# Replacements in a minibinder against SpoT

The target is the bifunctional (p)ppGpp synthase/hydrolase SpoT.

Target sequence: MLTPRFGGALRHAAQLHRNQTRKGTTTPYISHLMAVSALVLEHGGDEDQAIAGLLHDAIEDAGETRESLEKVYGARVARIVEECSDCDGTEPRPDWTTRKRGYIDAIAAKSDDAVLVTGCDKLHNAESILADFHATGPAVFERFTAGRDGTLWYYDTLATALAGRAPADLAARLRRIVSGLLDAAEAA

Starting binder: NDENDLSDGGFARRGKRRMVRIIEAHYNHVAGQYRSAVADGDDAEAAELFDLLGYLRSVIRKLAQ

Predicted starting complex, target first:
């Protein structure tokens, strides 16, 4: 059951990301955050985990801290958001493959709460890539720094890592989407 | 945040329609809370929820364009 606390978190996320769009588009960023939150609930998450889904980029992108989130939402939400906030933009910048392998390796150490939110985030992104592939064909991969093979490697490896950690239904859904993308890319 | 790795692009139109339905579901949850705040006489909370509802409608309109 969602309480008024959830509506407050949605208002907060909307304020933090009001002028943010998904990269290279006019699509408001809040749409991604709401999608992740909805997936968390769909896959058995509770209100804290759904709030963390709305706010999962608040530290990374919007100037919040673990402490500021803890004051409003409590320690559990703040910890989840902090765990989701491992940023690839640190200096010096390792190459793309090194950064993504490190990110994947870190999944083993994340809390179950953070794995749920992370899995929903990656599922939303994988579904978006597959939908774009169906709309525009293999040219979708030209939009990614790592190209076709790097992108397929990343999502395939994520699906494997999350299979041992995420709820079974979420993990199966992610594997199904990623396998569909692999099959579509090979047939093209 | 995987979006940092995108060089250019965005959602397919089919993905935008699904996103509108997700936002509408969130809108409906907030609308219920707004009605409760009005019924309770909580004018400050009602005003904040009303602003949020307006913002969500504007996001829906942008996605429908």
């Amino acid at each position: 059951m969602l309480t008024p606390r959830f509506g407050g978190a949605l208002r907060h996320a909307a304020q933090l990301h009001r002028n943010q769009t998904r990269k290279g588009t006019t699509t408001p960023y809040i749409s991604h955050l709401m999608a992740v939150s909805a997936l968390v609930l769909e896959h058995g998450g509770d209100e804290d985990q759904a709030i963390a889904g709305l706010l999962h980029d608040a530290i990374e992108d919007a100037g919040e801290t673990r402490e500021s989130l803890e004051k409003v939402y409590g320690a559990r939400v703040a910890r989840i958001v902090e765990e989701c906030s491992d940023c690839d933009g640190t200096e010096p910048r390792p190459d793309w493959t090194t950064r993504k392998r490190g990110y994947i390796d870190a999944i083993a150490a994340k809390s179950d709460d953070a794995v749920l939110v992370t899995g929903c985030d990656k599922l939303h992104n994988a579904e978006s890539i597959l939908a774009d592939f169906h709309a525009t064909g293999p040219a979708v991969f030209e939009r990614f720094t790592a190209g076709r093979d790097g992108t397929l490697w990343y999502y395939d490896t994520l699906a494997t890592a999350l299979a041992g950690r995420a709820p079974a239904d979420l993990a199966a859904r992610l594997r199904r989407i990623v396998s569909g993308l692999l099959d579509a890319a090979e047939a093209a | 945040n995987d979006e940092n790795d995108l060089s250019d692009g965005g959602f397919a139109r089919r993905g935008k329609r699904r996103m509108v339905r997700i936002i509408e579901a969130h809108y409906n949850h907030v609308a219920g809370q707004y009605r409760s705040a009005v019924a309770d006489g909580d004018d400050a909370e009602a005003a904040e929820l009303f602003d949020l509802l307006g913002y969500l409608r504007s996001v829906i309109r942008k996605l429908a364009q």

All structures and binding outcomes here are computed predictions, and none was measured.

## Step 1: A12P

With A12P, the binder is predicted to bind about as strongly as the starting design, which is kept. In the binder's first helix, the Ala12 backbone hydrogen-bonds to target Asp132. Proline has no steady contact, which suggests that this bond contributes little.

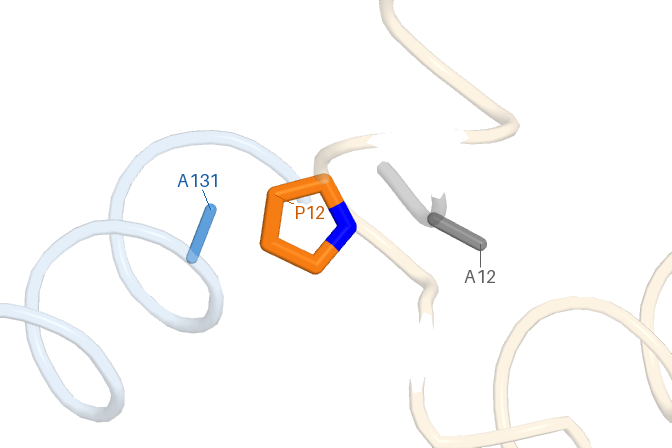
A12P near target Ala131, with the old binder laid onto the new pose, the old side chain gray, the new one orange and the target blue. Each close-up shows one of several predicted models, with close polar atoms joined by dashes; the text goes by what most predictions agree on, which may be fewer bonds.

## Step 2: D8P

After D8P, the binder is expected to gain affinity, and the replacement is carried forward. Binder Asp8 grazes target Arg143, whereas Pro8 grazes Lys23 and Gly24. The binder's opening loop gains contacts: Glu3 and Leu6 with target Lys23, and Asp5 with target Trp96. Proline may help by stiffening the start of the first helix.

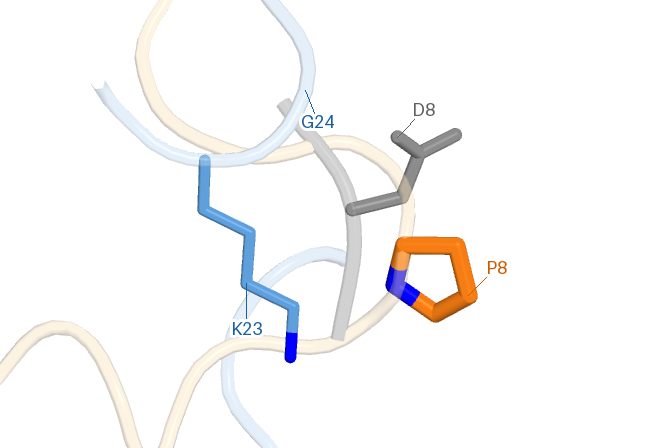
D8P beside target Lys23 and Gly24.

## Step 3: V30F

Judged against the best design so far, V30F greatly diminishes predicted binding and is dropped. Val30, in the binder's first helix, only brushes target Leu10. With phenylalanine the binder cannot be placed reliably, perhaps because there is no room for a ring.

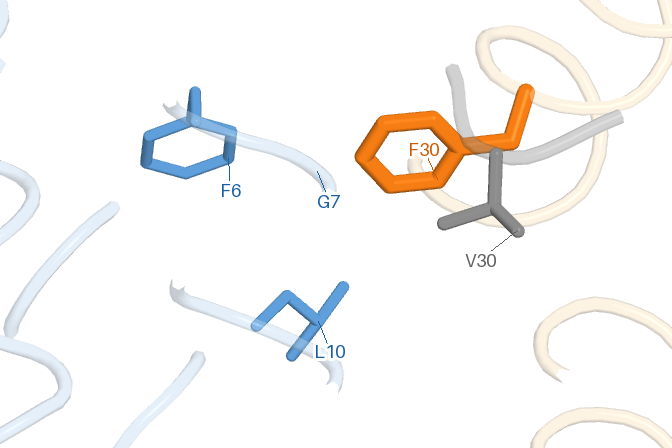
V30F with target Phe6, Gly7 and Leu10.

## Step 4: N1Y

The N1Y binder is predicted to bind more weakly than the best design so far, so Asn1 stays. At the tip of the binder's loop, it rests against target Asp57 and hydrogen-bonds to Asp61 and, through its own backbone, Glu60. Bulky tyrosine may suit this acidic patch less well, but the variant's pose is too uncertain to tell.

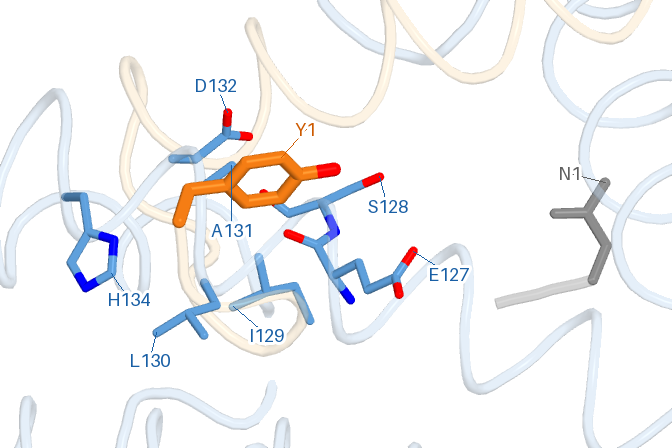
N1Y laid onto the earlier design's pose, with target Glu127 through Asp132 and His134.

## Step 5: E45N

E45N brings a large loss in predicted affinity and is set aside. Glu45, in the binder's second helix, forms a salt bridge with target Arg11. Asparagine is shorter and uncharged, and the variant has no dependable pose, suggesting that the charge pair helps anchor this helix.

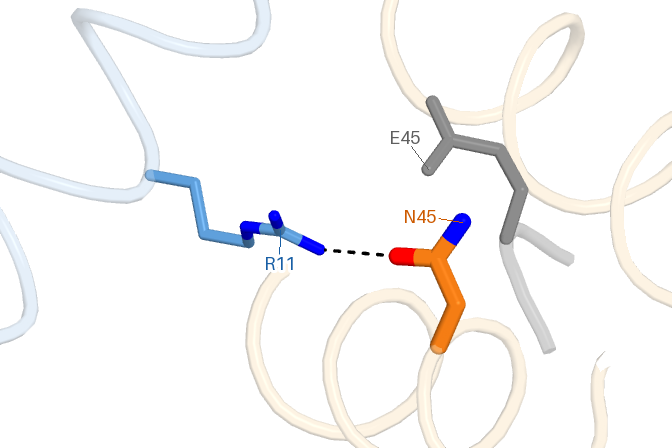
E45N with target Arg11.

## Step 6: R14F

Against the best design so far, R14F makes little difference to computed binding and is not kept. Arg14, in the binder's first helix, lies against target Ala131, Asp132 and Ala135 and hydrogen-bonds to the Ala131 backbone. Phenylalanine meets target Ser128 instead, and binder Ala12 loses its packing against Asp132. The old contacts appear dispensable or are offset by the new one.

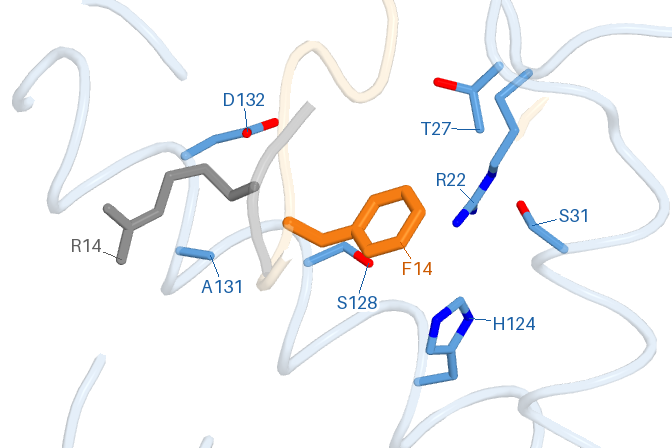
R14F among target residues including Ser128, Ala131 and Asp132.

## Step 7: D5E

With D5E, the binder is predicted to bind about as strongly as the best design so far, which stands. In the binder's loop, Asp5 forms salt bridges with target Arg99 and Lys100, touches Trp96 and hydrogen-bonds through its backbone to Thr145. Glutamate keeps the charge but has no steady partner, and binder Asp2 and Leu6 lose hydrogen bonds too. This polar network is probably worth less than it looks.

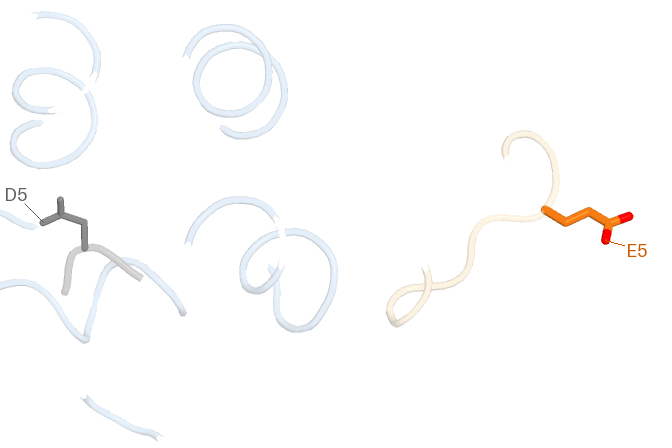
D5E with the old binder laid onto the new pose and no target residue near enough to draw.

## Step 8: D5T

After D5T, the binder shows a predicted gain in affinity and becomes the best design so far. Threonine, like glutamate, gives up the contacts of Asp5. The pose shifts: binder Asn1 and Asp2 lose polar contacts, while Pro8 settles against target His134 and binder Phe11 against target Leu130 and Ala131. Since losing the Asp5 contacts brings no gain in D5E, this new packing is the likelier explanation.

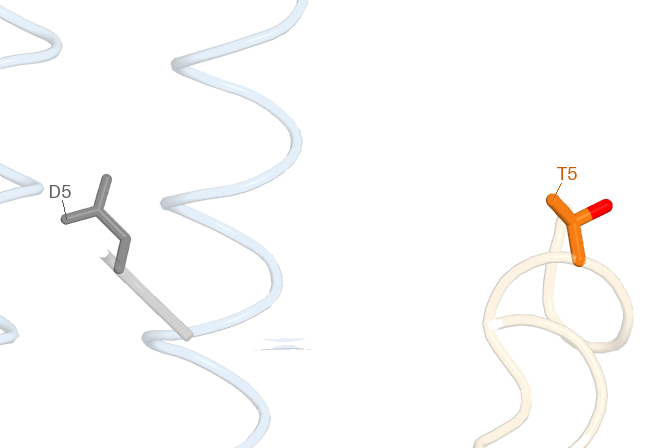
D5T with the old binder laid onto the new pose and no target residue within drawing range.

## Step 9: Q33D

Judged against the best design so far, Q33D improves modelled binding and is carried forward. Gln33, late in the binder's first helix, lies against target Pro4 and hydrogen-bonds to its backbone. The shorter, negatively charged aspartate keeps only the packing, so the contacts do not explain the gain.

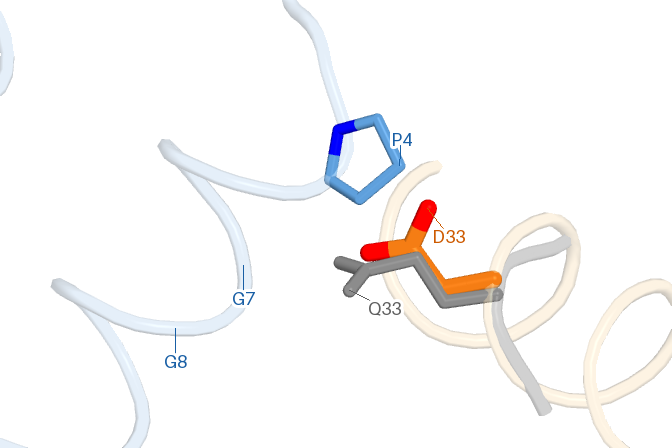
Q33D with target Pro4, Gly7 and Gly8.

## Step 10: Y55Q

The Y55Q binder is predicted to bind far more weakly and is discarded. Tyr55, in the binder's second helix, spreads across target Ala14, Arg18 and Ile30. With glutamine, no reliable pose emerges. A flexible polar side chain probably cannot replace the ring's broad packing surface.

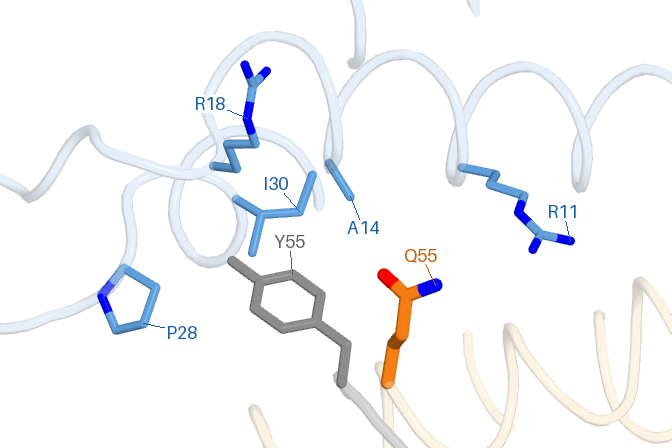
Y55Q with target Arg11, Ala14, Arg18, Pro28 and Ile30.

## Step 11: R18H

After R18H, a large loss in affinity is expected, so arginine stays. Binder Arg18, in the first helix, forms a salt bridge with target Glu42 despite the like charge of target Arg173 nearby. Histidine merely grazes Arg173, the pose shifts, and binder His26 loses a hydrogen bond to target Ser37. Histidine likely lacks the reach and charge needed here.

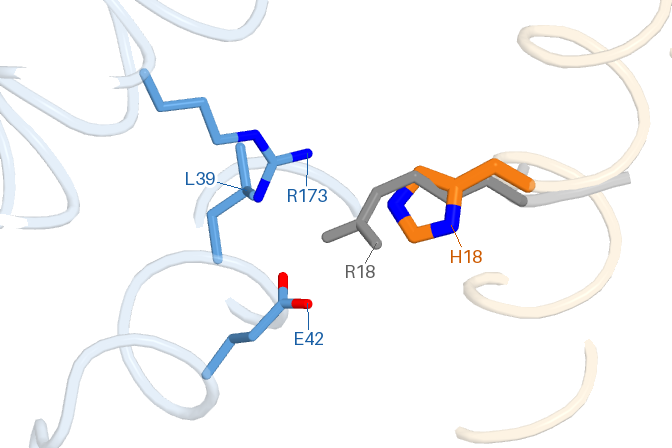
R18H with target Leu39, Glu42 and Arg173.

## Step 12: I23A

Compared with the best design so far, I23A confers better predicted binding and is kept. Both isoleucine and alanine touch target Met34 from the binder's first helix, but binder Leu63 now reaches target Ser31. The smaller side chain may let the second helix settle closer.

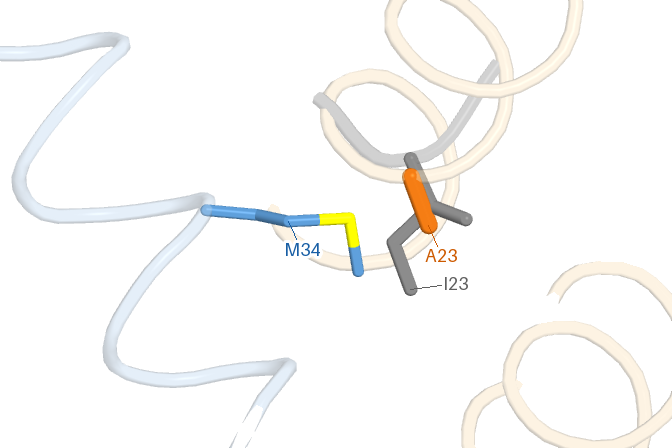
I23A beside target Met34.

## Step 13: H26W

With H26W, the binder is predicted to bind far more weakly, and histidine is retained. His26, in the binder's first helix, nestles among target Phe6, Leu10 and Met34. Tryptophan keeps these partners and adds Leu2, Ser37, Ala38, Leu41 and a hydrogen bond to the Met34 backbone. However, binder His29 loses target Thr3 and Phe6. The larger ring may disturb the neighbouring fit even as it touches more of the target.

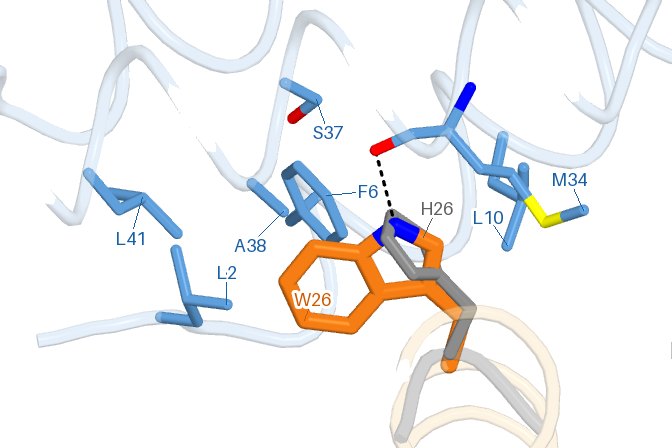
H26W among target Leu2, Phe6, Leu10, Met34, Ser37, Ala38 and Leu41.

## Step 14: F11Y

F11Y leaves predicted affinity roughly level with the best design so far and is not adopted. Phe11, in the binder's first helix, sits on nonpolar target Leu130, Ala131 and Ile177. Tyrosine, with its added hydroxyl, meets target His134 in a shifted pose, apparently an even trade.

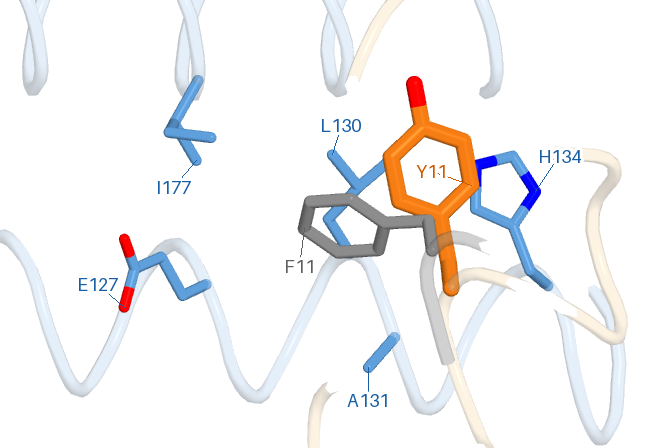
F11Y with target Glu127, Leu130, Ala131, His134 and Ile177.

## Step 15: A12M

Against the best design so far, A12M confers no clear change in computed binding, so alanine stays. Binder Ala12 now only skims target Ala131, while the longer methionine reaches His134 and Ala135. With proline also tolerated, this position seems to contribute little.

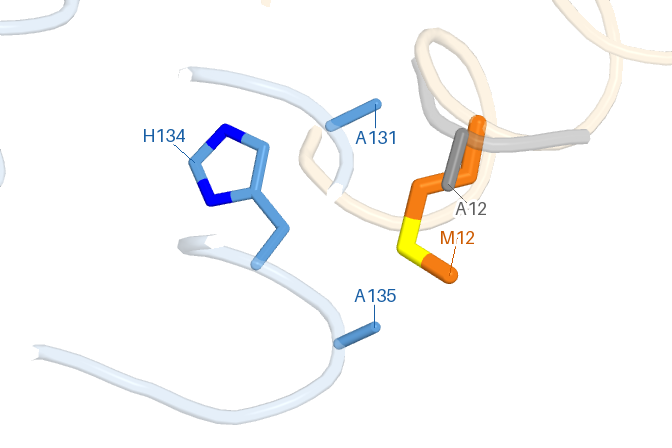
A12M with target Ala131, His134 and Ala135.

## Step 16: S36R

The S36R binder is predicted to bind about as strongly as the best design so far, which is unchanged. Ser36, late in the binder's first helix, has no steady target contact, and arginine only brushes target Pro4. The added charge appears to find no partner.

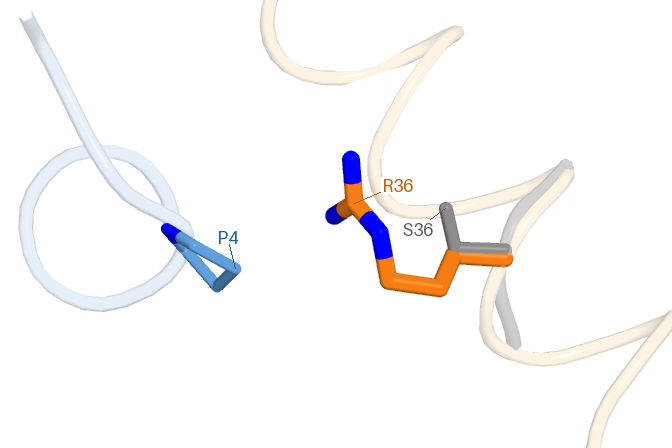
S36R near target Pro4.

## Step 17: K62I

After K62I, expected affinity is about the same, and lysine is retained. Near the end of the binder's second helix, either side chain rests on target Pro28, although with isoleucine binder His29 loses target Thr3. Lysine's hydrocarbon stem probably already supplies the packing that isoleucine offers.

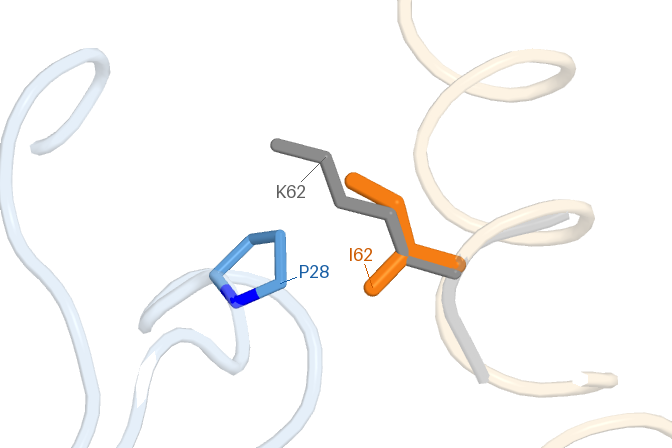
K62I beside target Pro28.

## The best design and what SpoT wants

The best design is that of step 12. It carries D5T, D8P, I23A and Q33D and is predicted to bind far better than the start.

Final binder: NDENTLSPGGFARRGKRRMVRIAEAHYNHVAGDYRSAVADGDDAEAAELFDLLGYLRSVIRKLAQ

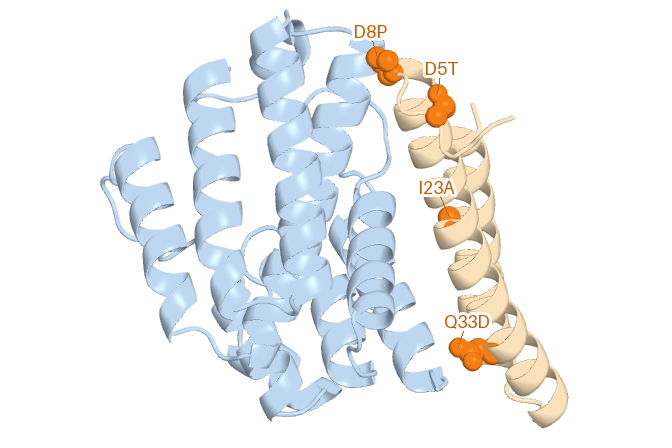
The final complex, with the target pale blue, the binder pale orange and side chains that differ from the start as orange spheres.

The predictions favor two helices fitted closely around target Met34. In the binder's first helix, Met19, Ile22 and a small Ala23 together cover target Ser31, Met34, Ala35 and Ala38, while His26 and His29 meet target Phe6. In the second, aromatic Tyr55 and nonpolar Leu56 and Val59 extend the packing over target Ile30 and Met34.

Around this core they favor complementary charges: acidic binder Glu45 facing target Arg11, and long, basic binder Arg18 reaching a target glutamate (Glu127 in the final model, Glu42 in an earlier one). They also prefer threonine at binder position 5, proline at 8 and aspartate at 33. Either aromatic residue tried serves at 11, and positions 12, 14, 36 and 62 tolerate the replacements tested.

The predictions argue against large rings at binder positions 1, 26 and 30, against shorter, neutral side chains at 18 and 45, and against giving up the ring at 55.